# Side-chain changes in a minibinder against a SnoaL-like protein

The starting design is an 87-residue minibinder set against a SnoaL-like domain-containing protein from Actinomycetes. All structures and binding effects here come from computer prediction, not laboratory testing.

Target: MLPRPNELLARYVALWNETDAQRRRDMVHALYAPDCTYVFYRKDPIRGHAALLEQLAYTHQVYGPMGYEFRSSNNATGHHDVVRFNWVMVSAASGEMEMSGQDIVVLAEDGRIQADYQFHDRMPSSFVYNDGYEEHGVAVRAAQPRRTGVAGP

Starting design: SSPQDIIDLLKETIAIWEALKASPKVKKDPKKQKTVQSKLDLLNKLLKKQKEVKANGGKAPPNDAFANPTLDEVRIIAYPASKILEA

Predicted starting complex, target first:
């Protein structure tokens, strides 16, 4: 029996917010088919639970220190064995949206995700990449490899 | 993005975070020290893997997430440097 679309979305969001690696393993086994395919932005497709768990761990190391959380857009819709939904990533401190995306997933007969095609609609547009030039000025750029201290405004 | 592009960005980013690690504000705050060291550990792991990828003809196994960073992801790792100083 196929899951209700918004229940699937809730489980998806819970997985991507889970910081405990062992709990993520259990959630992936429950949510994804063993031979699943996951297509992440600008990367080759990955296959299987082990690869997905590596990607989850990597993503948490990239985004986790920034204090972000994923939230359901509560807009999942299904058509046969295909479900489409949106999600947002927000700053836990301010509540501001920093990123948003859409997934299109194909379900296996047992209701687990067989394929997951993820798109990003919004990258953090207010996000200033390592802006030492702007916040630290010329001094940060001139001293980047070997300098200590903070160059203020 | 070529492995060399990733390597170059990682080296630049590591240099910035090493400078941050040595700053007085980080040196006096154990919580910030831990955050900065965690970032350096990730960046150095990525750098080591990218050097291996380059040495192996520029190919990485797709299933090894740590061997397949994008330039955007490295930039995201680097982003909180100014936020560490503010907190």

The binder's third helix, fourth helix and connecting loop lie against a helical stretch of the target, from A51 to M66, and reach the target loop around K43. Each mutant is built from and compared with the reference, the best design so far.

## T35P/P80F

How does T35P/P80F change predicted affinity?

Prediction: It rises, and both changes enter the reference.

In helix 3, P35 meets target P65, where threonine had no lasting contact. In helix 4, P80 touched only target M66, whereas F80 also reaches V62, Y63 and Y68. The binder shifts, and its K39 gains hydrogen bonds to the target backbone. An aromatic ring plausibly suits this hydrophobic patch, but neither change is tested alone.

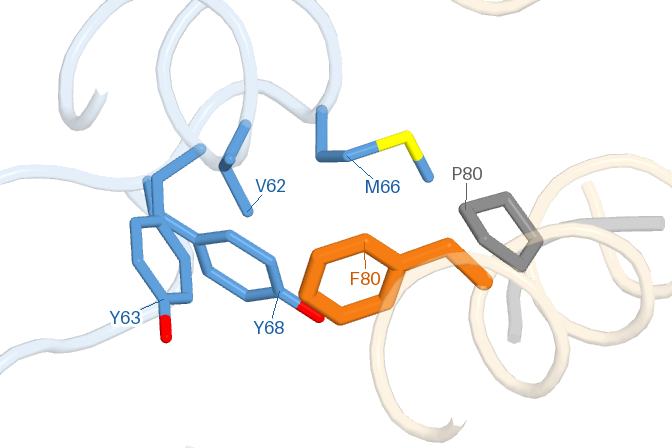
P80F beside target V62, Y63, M66 and Y68, with the old side chain gray, the new one orange and target residues blue. Only one of the repeated predictions is pictured each time, with dashes for its possible hydrogen bonds; a bond that most other predictions lack is treated as absent in the text.

## N63T

Is predicted binding better after N63T, or not?

Prediction: It is worse, so N63 stays.

This loop asparagine rests on target A51 and hydrogen-bonds to the backbone of target R47. Threonine keeps only the A51 contact, and the binder moves. Its shorter, branched side chain may fit this spot less well.

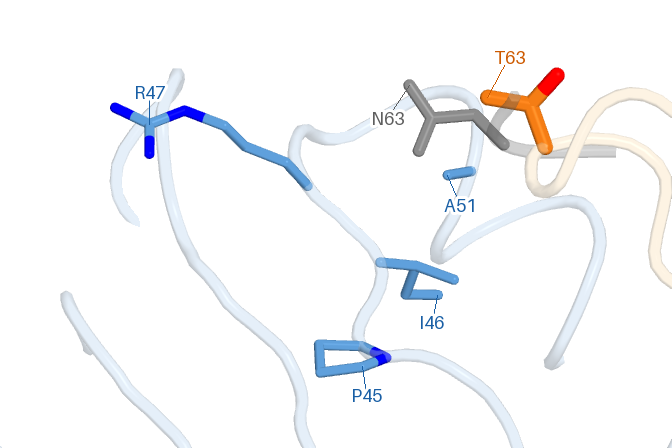
N63T near target P45, I46, R47 and A51.

## F66N

Does F66N improve predicted binding?

Prediction: No, it makes binding much worse and is dropped.

F66, in the binder's loop, lies against target Y58 and Q61. Asparagine only grazes Y58, and as the binder shifts, its L42 loses target V62. A small polar group probably cannot replace the ring's broad packing surface.

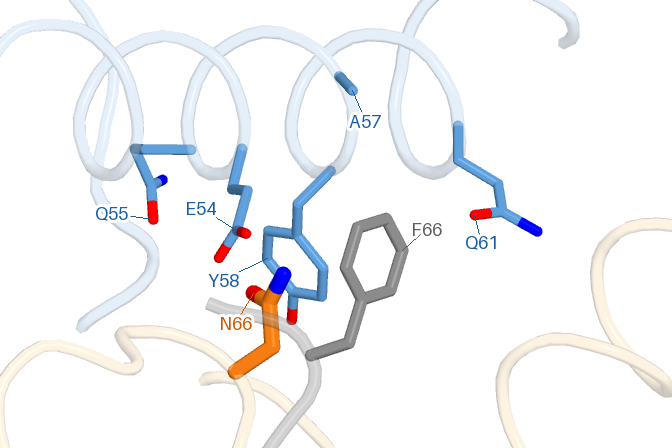
F66N near target E54, Y58 and Q61.

## E73A

Where does E73A rank in predicted binding?

Prediction: Far below the reference, so E73 stays.

From helix 4, E73 forms a salt bridge with target K43 and both hydrogen-bonds to and packs against target Y58. Alanine leaves just a faint touch on Y58. Glutamate's charge and reach appear to tie the target's loop and helix to the binder.

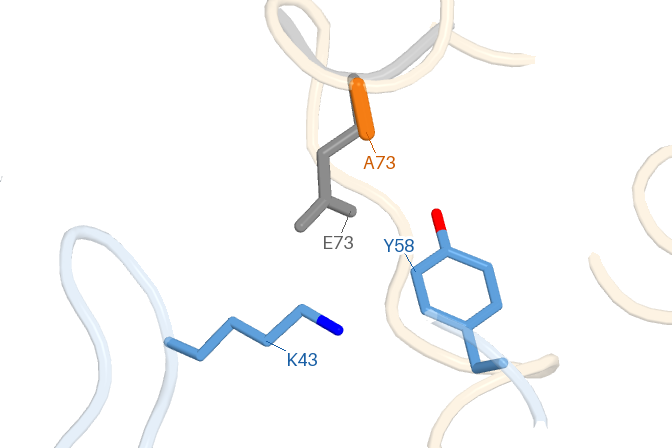
E73A with target K43 and Y58.

## P35R/L42W

What happens to predicted affinity with P35R/L42W?

Prediction: It falls sharply, and neither change is kept.

In helix 3, R35 gives up proline's contact with target P65. W42 keeps leucine's contacts with target Y58 and Q61 but loses V62. The binder repositions, and its L46 comes off Y58. Tryptophan may be too bulky here, though arginine could share the blame.

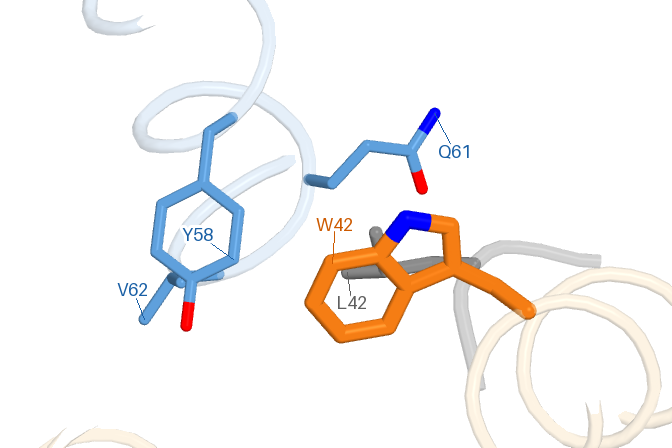
L42W beside target Y58, Q61 and V62.

## L42R

Does L42R make for better predicted binding?

Prediction: No, binding is far worse, and L42 stays.

Leucine nestles against target Y58, Q61 and V62. With arginine, the model cannot place the binder reliably, so the new contacts are unknown. Together with the tryptophan mutant, this suggests a site suited to a medium-sized hydrophobic side chain.

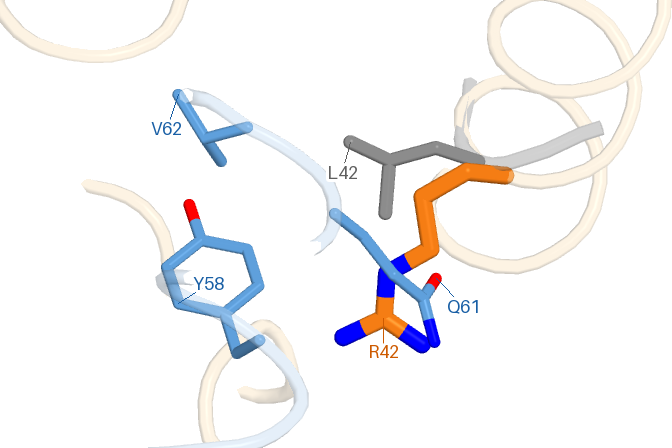
L42R, laid onto the earlier design's pose, near target Y58, Q61 and V62.

## F66Y/R75V

Does F66Y/R75V improve predicted binding?

Prediction: No, it is roughly neutral and is not adopted.

Y66 preserves the ring's packing on target Y58 and Q61 and adds a hydrogen bond to Q61. In helix 4, V75 touches target F127 as arginine did. Elsewhere, binder T70 gains target R42, while binder P35 loses its contact and N63 its hydrogen bond. Gains and losses may cancel.

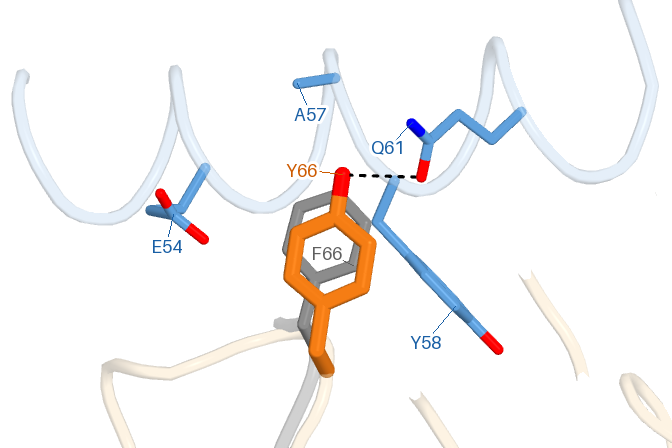
F66Y near target E54, A57, Y58 and Q61.

## S82K

How does S82K rank in predicted binding?

Prediction: Above the reference, which now takes K82.

Neither serine nor lysine at this helix 4 position contacts the target consistently, and binder P35 slips off target P65. The contacts do not explain the gain. Lysine generally favors helices more than serine does, but that is only a possible reason.

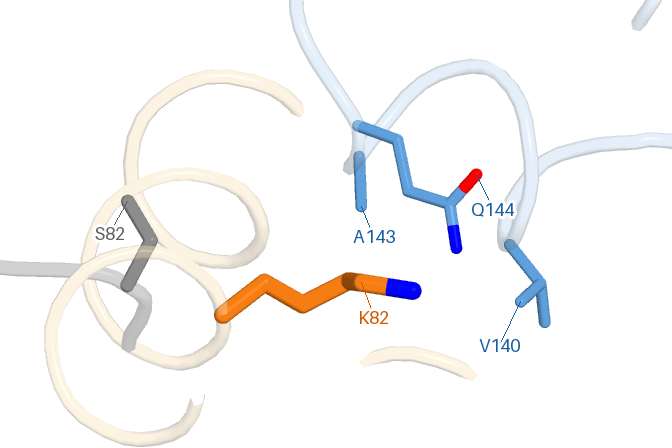
S82K, with the old binder laid onto the new pose, near target V140, A143 and Q144.

## L9D/D64H

How does predicted affinity respond to L9D/D64H?

Prediction: It drops steeply, and both changes are discarded.

In the loop, H64 replaces a like-charge encounter with target E54 by a hydrogen bond, which looks favorable. In helix 1, D9 loses leucine's glancing contact with target Y133. The binder shifts, and its P62 leaves target D44. Aspartate might destabilize the binder's own fold, but the two effects cannot be separated.

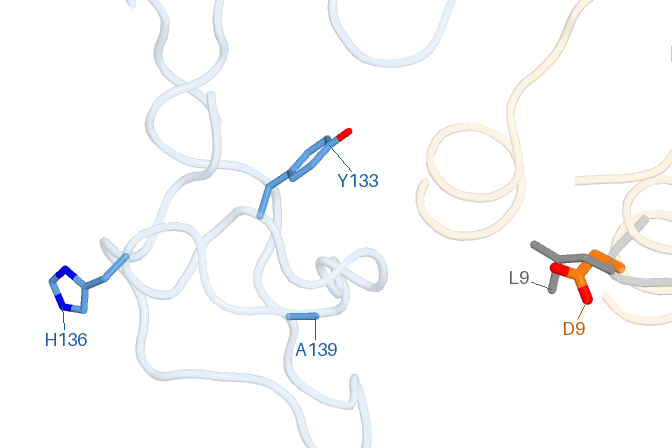
L9D near target Y133, H136 and A139.

## L46M/F66Y

Is predicted binding better with L46M/F66Y, or not?

Prediction: It is worse, so the reference stands.

In helix 3, methionine contacts target Y58 as leucine did, and Y66 again adds a hydrogen bond to target Q61. The binder moves, parting its P62 from target D44 and its I76 from target M123. Since F66Y appeared in a neutral pair, flexible methionine is a suspect, though an unproven one.

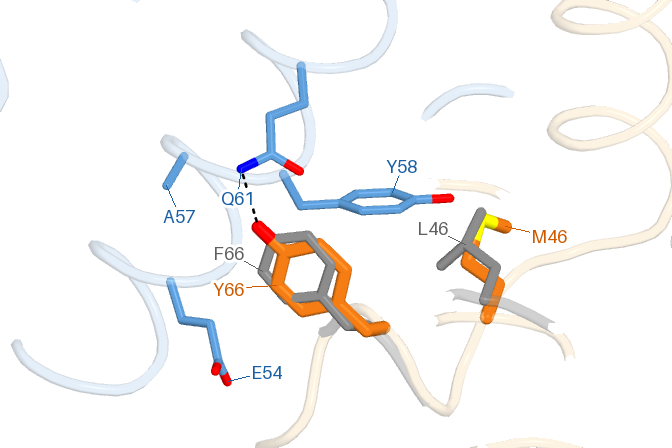
F66Y and L46M near target E54, A57, Y58 and Q61.

## L46Y/K82R

Does L46Y/K82R improve predicted binding?

Prediction: No, it makes binding far worse, and neither change survives.

No dependable placement of the binder emerges. L46 lay against target Y58, whereas K82 had no regular partner and arginine retains its charge. Crowding by tyrosine therefore seems the likelier cause, consistent with a site that prefers leucine's shape.

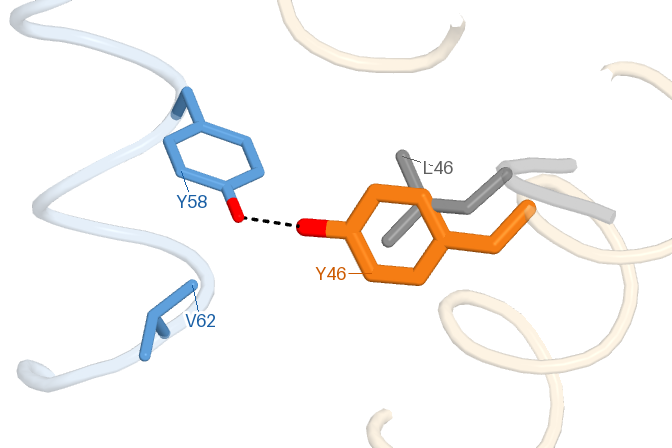
L46Y near target Y58 and V62.

## L71R

Where does L71R stand in predicted binding?

Prediction: About level with the reference, which keeps L71.

Leucine in helix 4 touches target Y133, while arginine finds no persistent partner. That hydrophobic contact apparently contributes little.

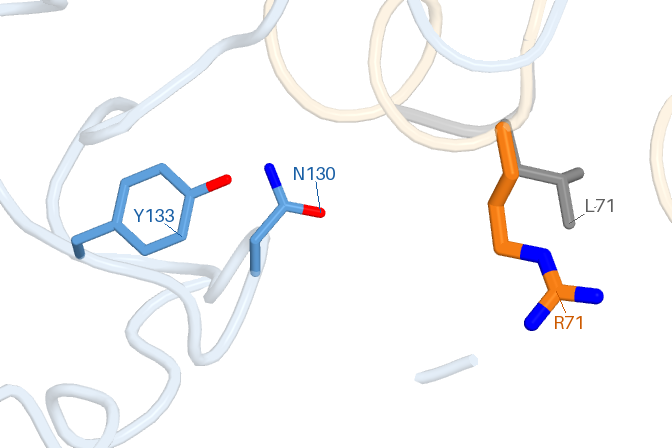
L71R near target N130 and Y133.

## N63F

What does N63F do to predicted affinity?

Prediction: Affinity falls, and N63 remains.

Both side chains rest on target A51, but the binder shifts and its F66 loses target E54. N63's hydrogen bond is not evident in this reference, so losing it cannot account for both this result and N63T. Asparagine may also support the loop's shape better than either replacement.

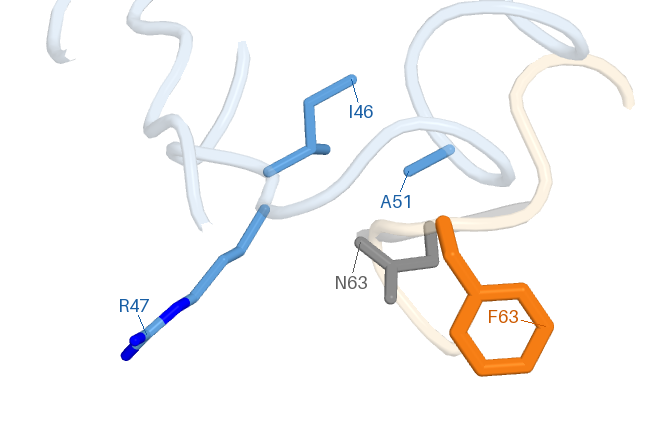
N63F beside target I46, R47 and A51.

## Y79E

Is binding predicted to be better after Y79E?

Prediction: No better, and essentially unchanged. Y79 stays.

In helix 4, glutamate keeps tyrosine's contact with target S126 and adds a hydrogen bond to it. As the binder adjusts, its K39 loses target M66 and its I76 loses target M123, perhaps offsetting the gain. A ring seems optional here.

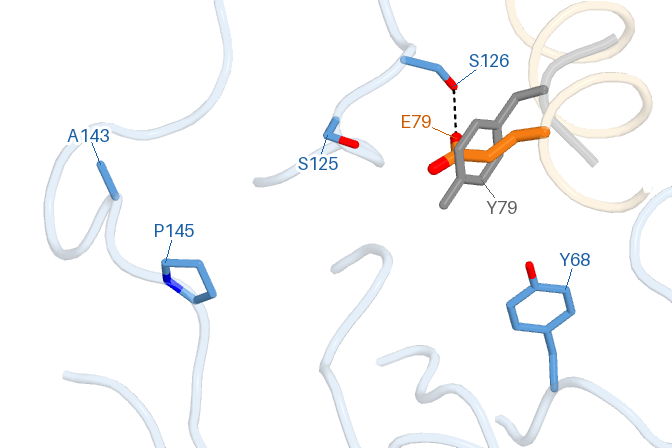
Y79E near target Y68, S125 and S126.

## I76E/K82F

Does I76E/K82F improve predicted binding?

Prediction: No, it weakens binding greatly and is set aside.

In helix 4, I76 packs against target Y63 and M123, while E76 touches P124 instead as the binder shifts. Position 82 still has no stable contact. A charge may be costly among these hydrophobic neighbors, but the pair also removes the lysine that helped earlier.

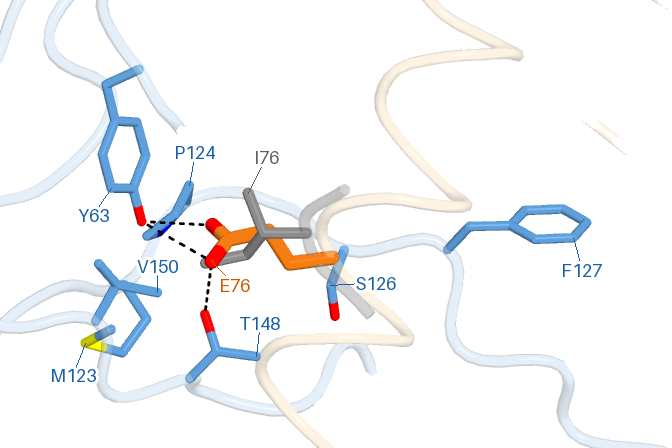
I76E near target Y63, M123, P124 and F127.

## D64N/E73D

How does D64N/E73D rank in predicted binding?

Prediction: Well below the reference by a wide margin, so neither change is retained.

N64 removes the like charge beside target E54 and scarcely touches it. D73 keeps the salt bridge to target K43 but loses both the hydrogen bond and the packing with target Y58. The binder shifts, and its N68 loses a backbone hydrogen bond to K43. Read alongside E73A, this suggests that glutamate's length matters as well as its charge, although D64N may contribute.

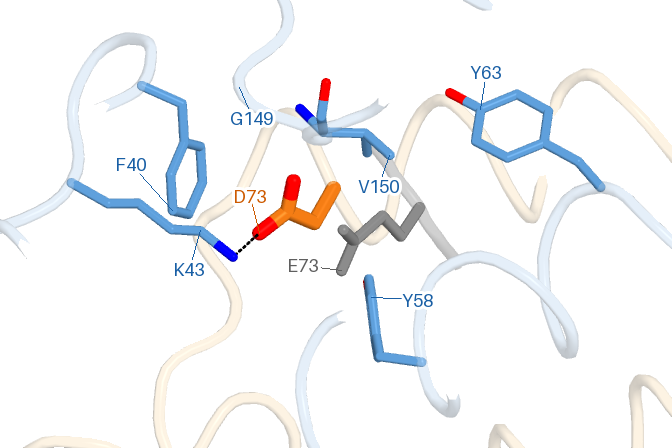
E73D near target K43, Y58 and Y63.

## K39Y

How does K39Y change predicted affinity?

Prediction: It rises, and Y39 joins the reference.

From helix 3, lysine hydrogen-bonded to the backbone of target Q61 and V62 and touched M66. Tyrosine keeps the V62 bond and packs against target V62, P65 and M66. In the adjusted pose, binder P35 regains target P65 and binder K83 meets M66, although I76 leaves target Y63 and M123. Tyrosine plausibly suits the site by covering hydrophobic surface while still donating a hydrogen bond.

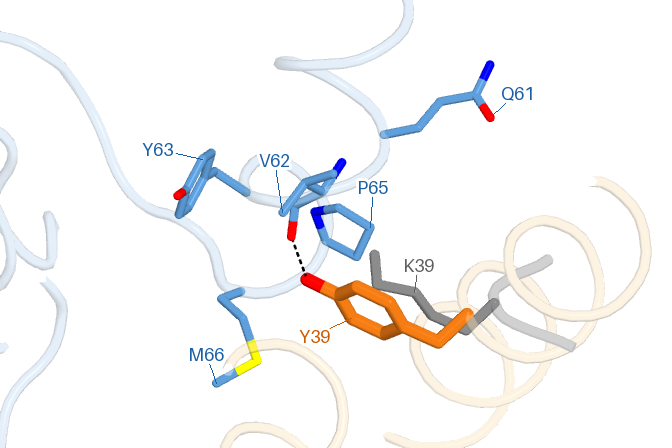
K39Y beside target Q61, V62, P65 and M66.

## What this target wants

The best design carries T35P/K39Y/P80F/S82K. It is predicted to bind far better than the start, with a confidently modelled interface.

Final design: SSPQDIIDLLKETIAIWEALKASPKVKKDPKKQKPVQSYLDLLNKLLKKQKEVKANGGKAPPNDAFANPTLDEVRIIAYFAKKILEA

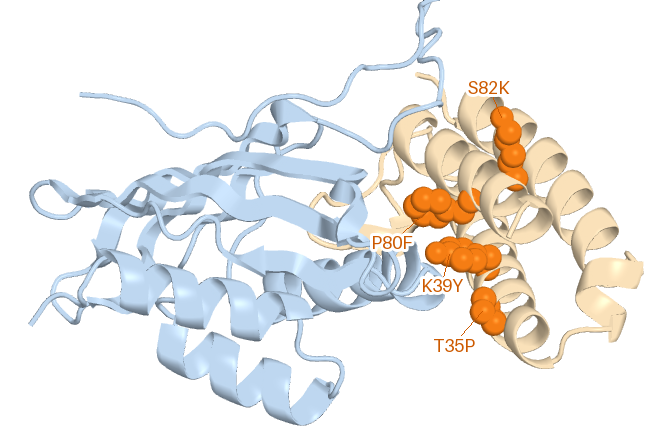
The final complex, with the target pale blue, the binder pale orange and side chains that differ from the start as orange spheres.

The predictions favor aromatic cover for the target patch spanning V62 to Y68, supplied by binder Y39 and F80, although F80 arrived together with P35. Around target Y58 and Q61, they favor leucine at binder positions 42 and 46 and a ring at 66. Binder E73 appears central, being both charged for target K43 and long enough to engage Y58. They also favor asparagine at binder 63, probably isoleucine at 76 and, for reasons the contacts leave open, lysine at 82. Binder positions 71 and 79 look more tolerant.

The predictions argue against charge at binder 42, a small polar residue at 66 and a shorter side chain at 73. Paired changes also caution against bulky rings at 42 or 46 and an acid at 76. An added hydrogen bond or a relieved charge repulsion is not enough to expect a gain, so check what packing is lost with it.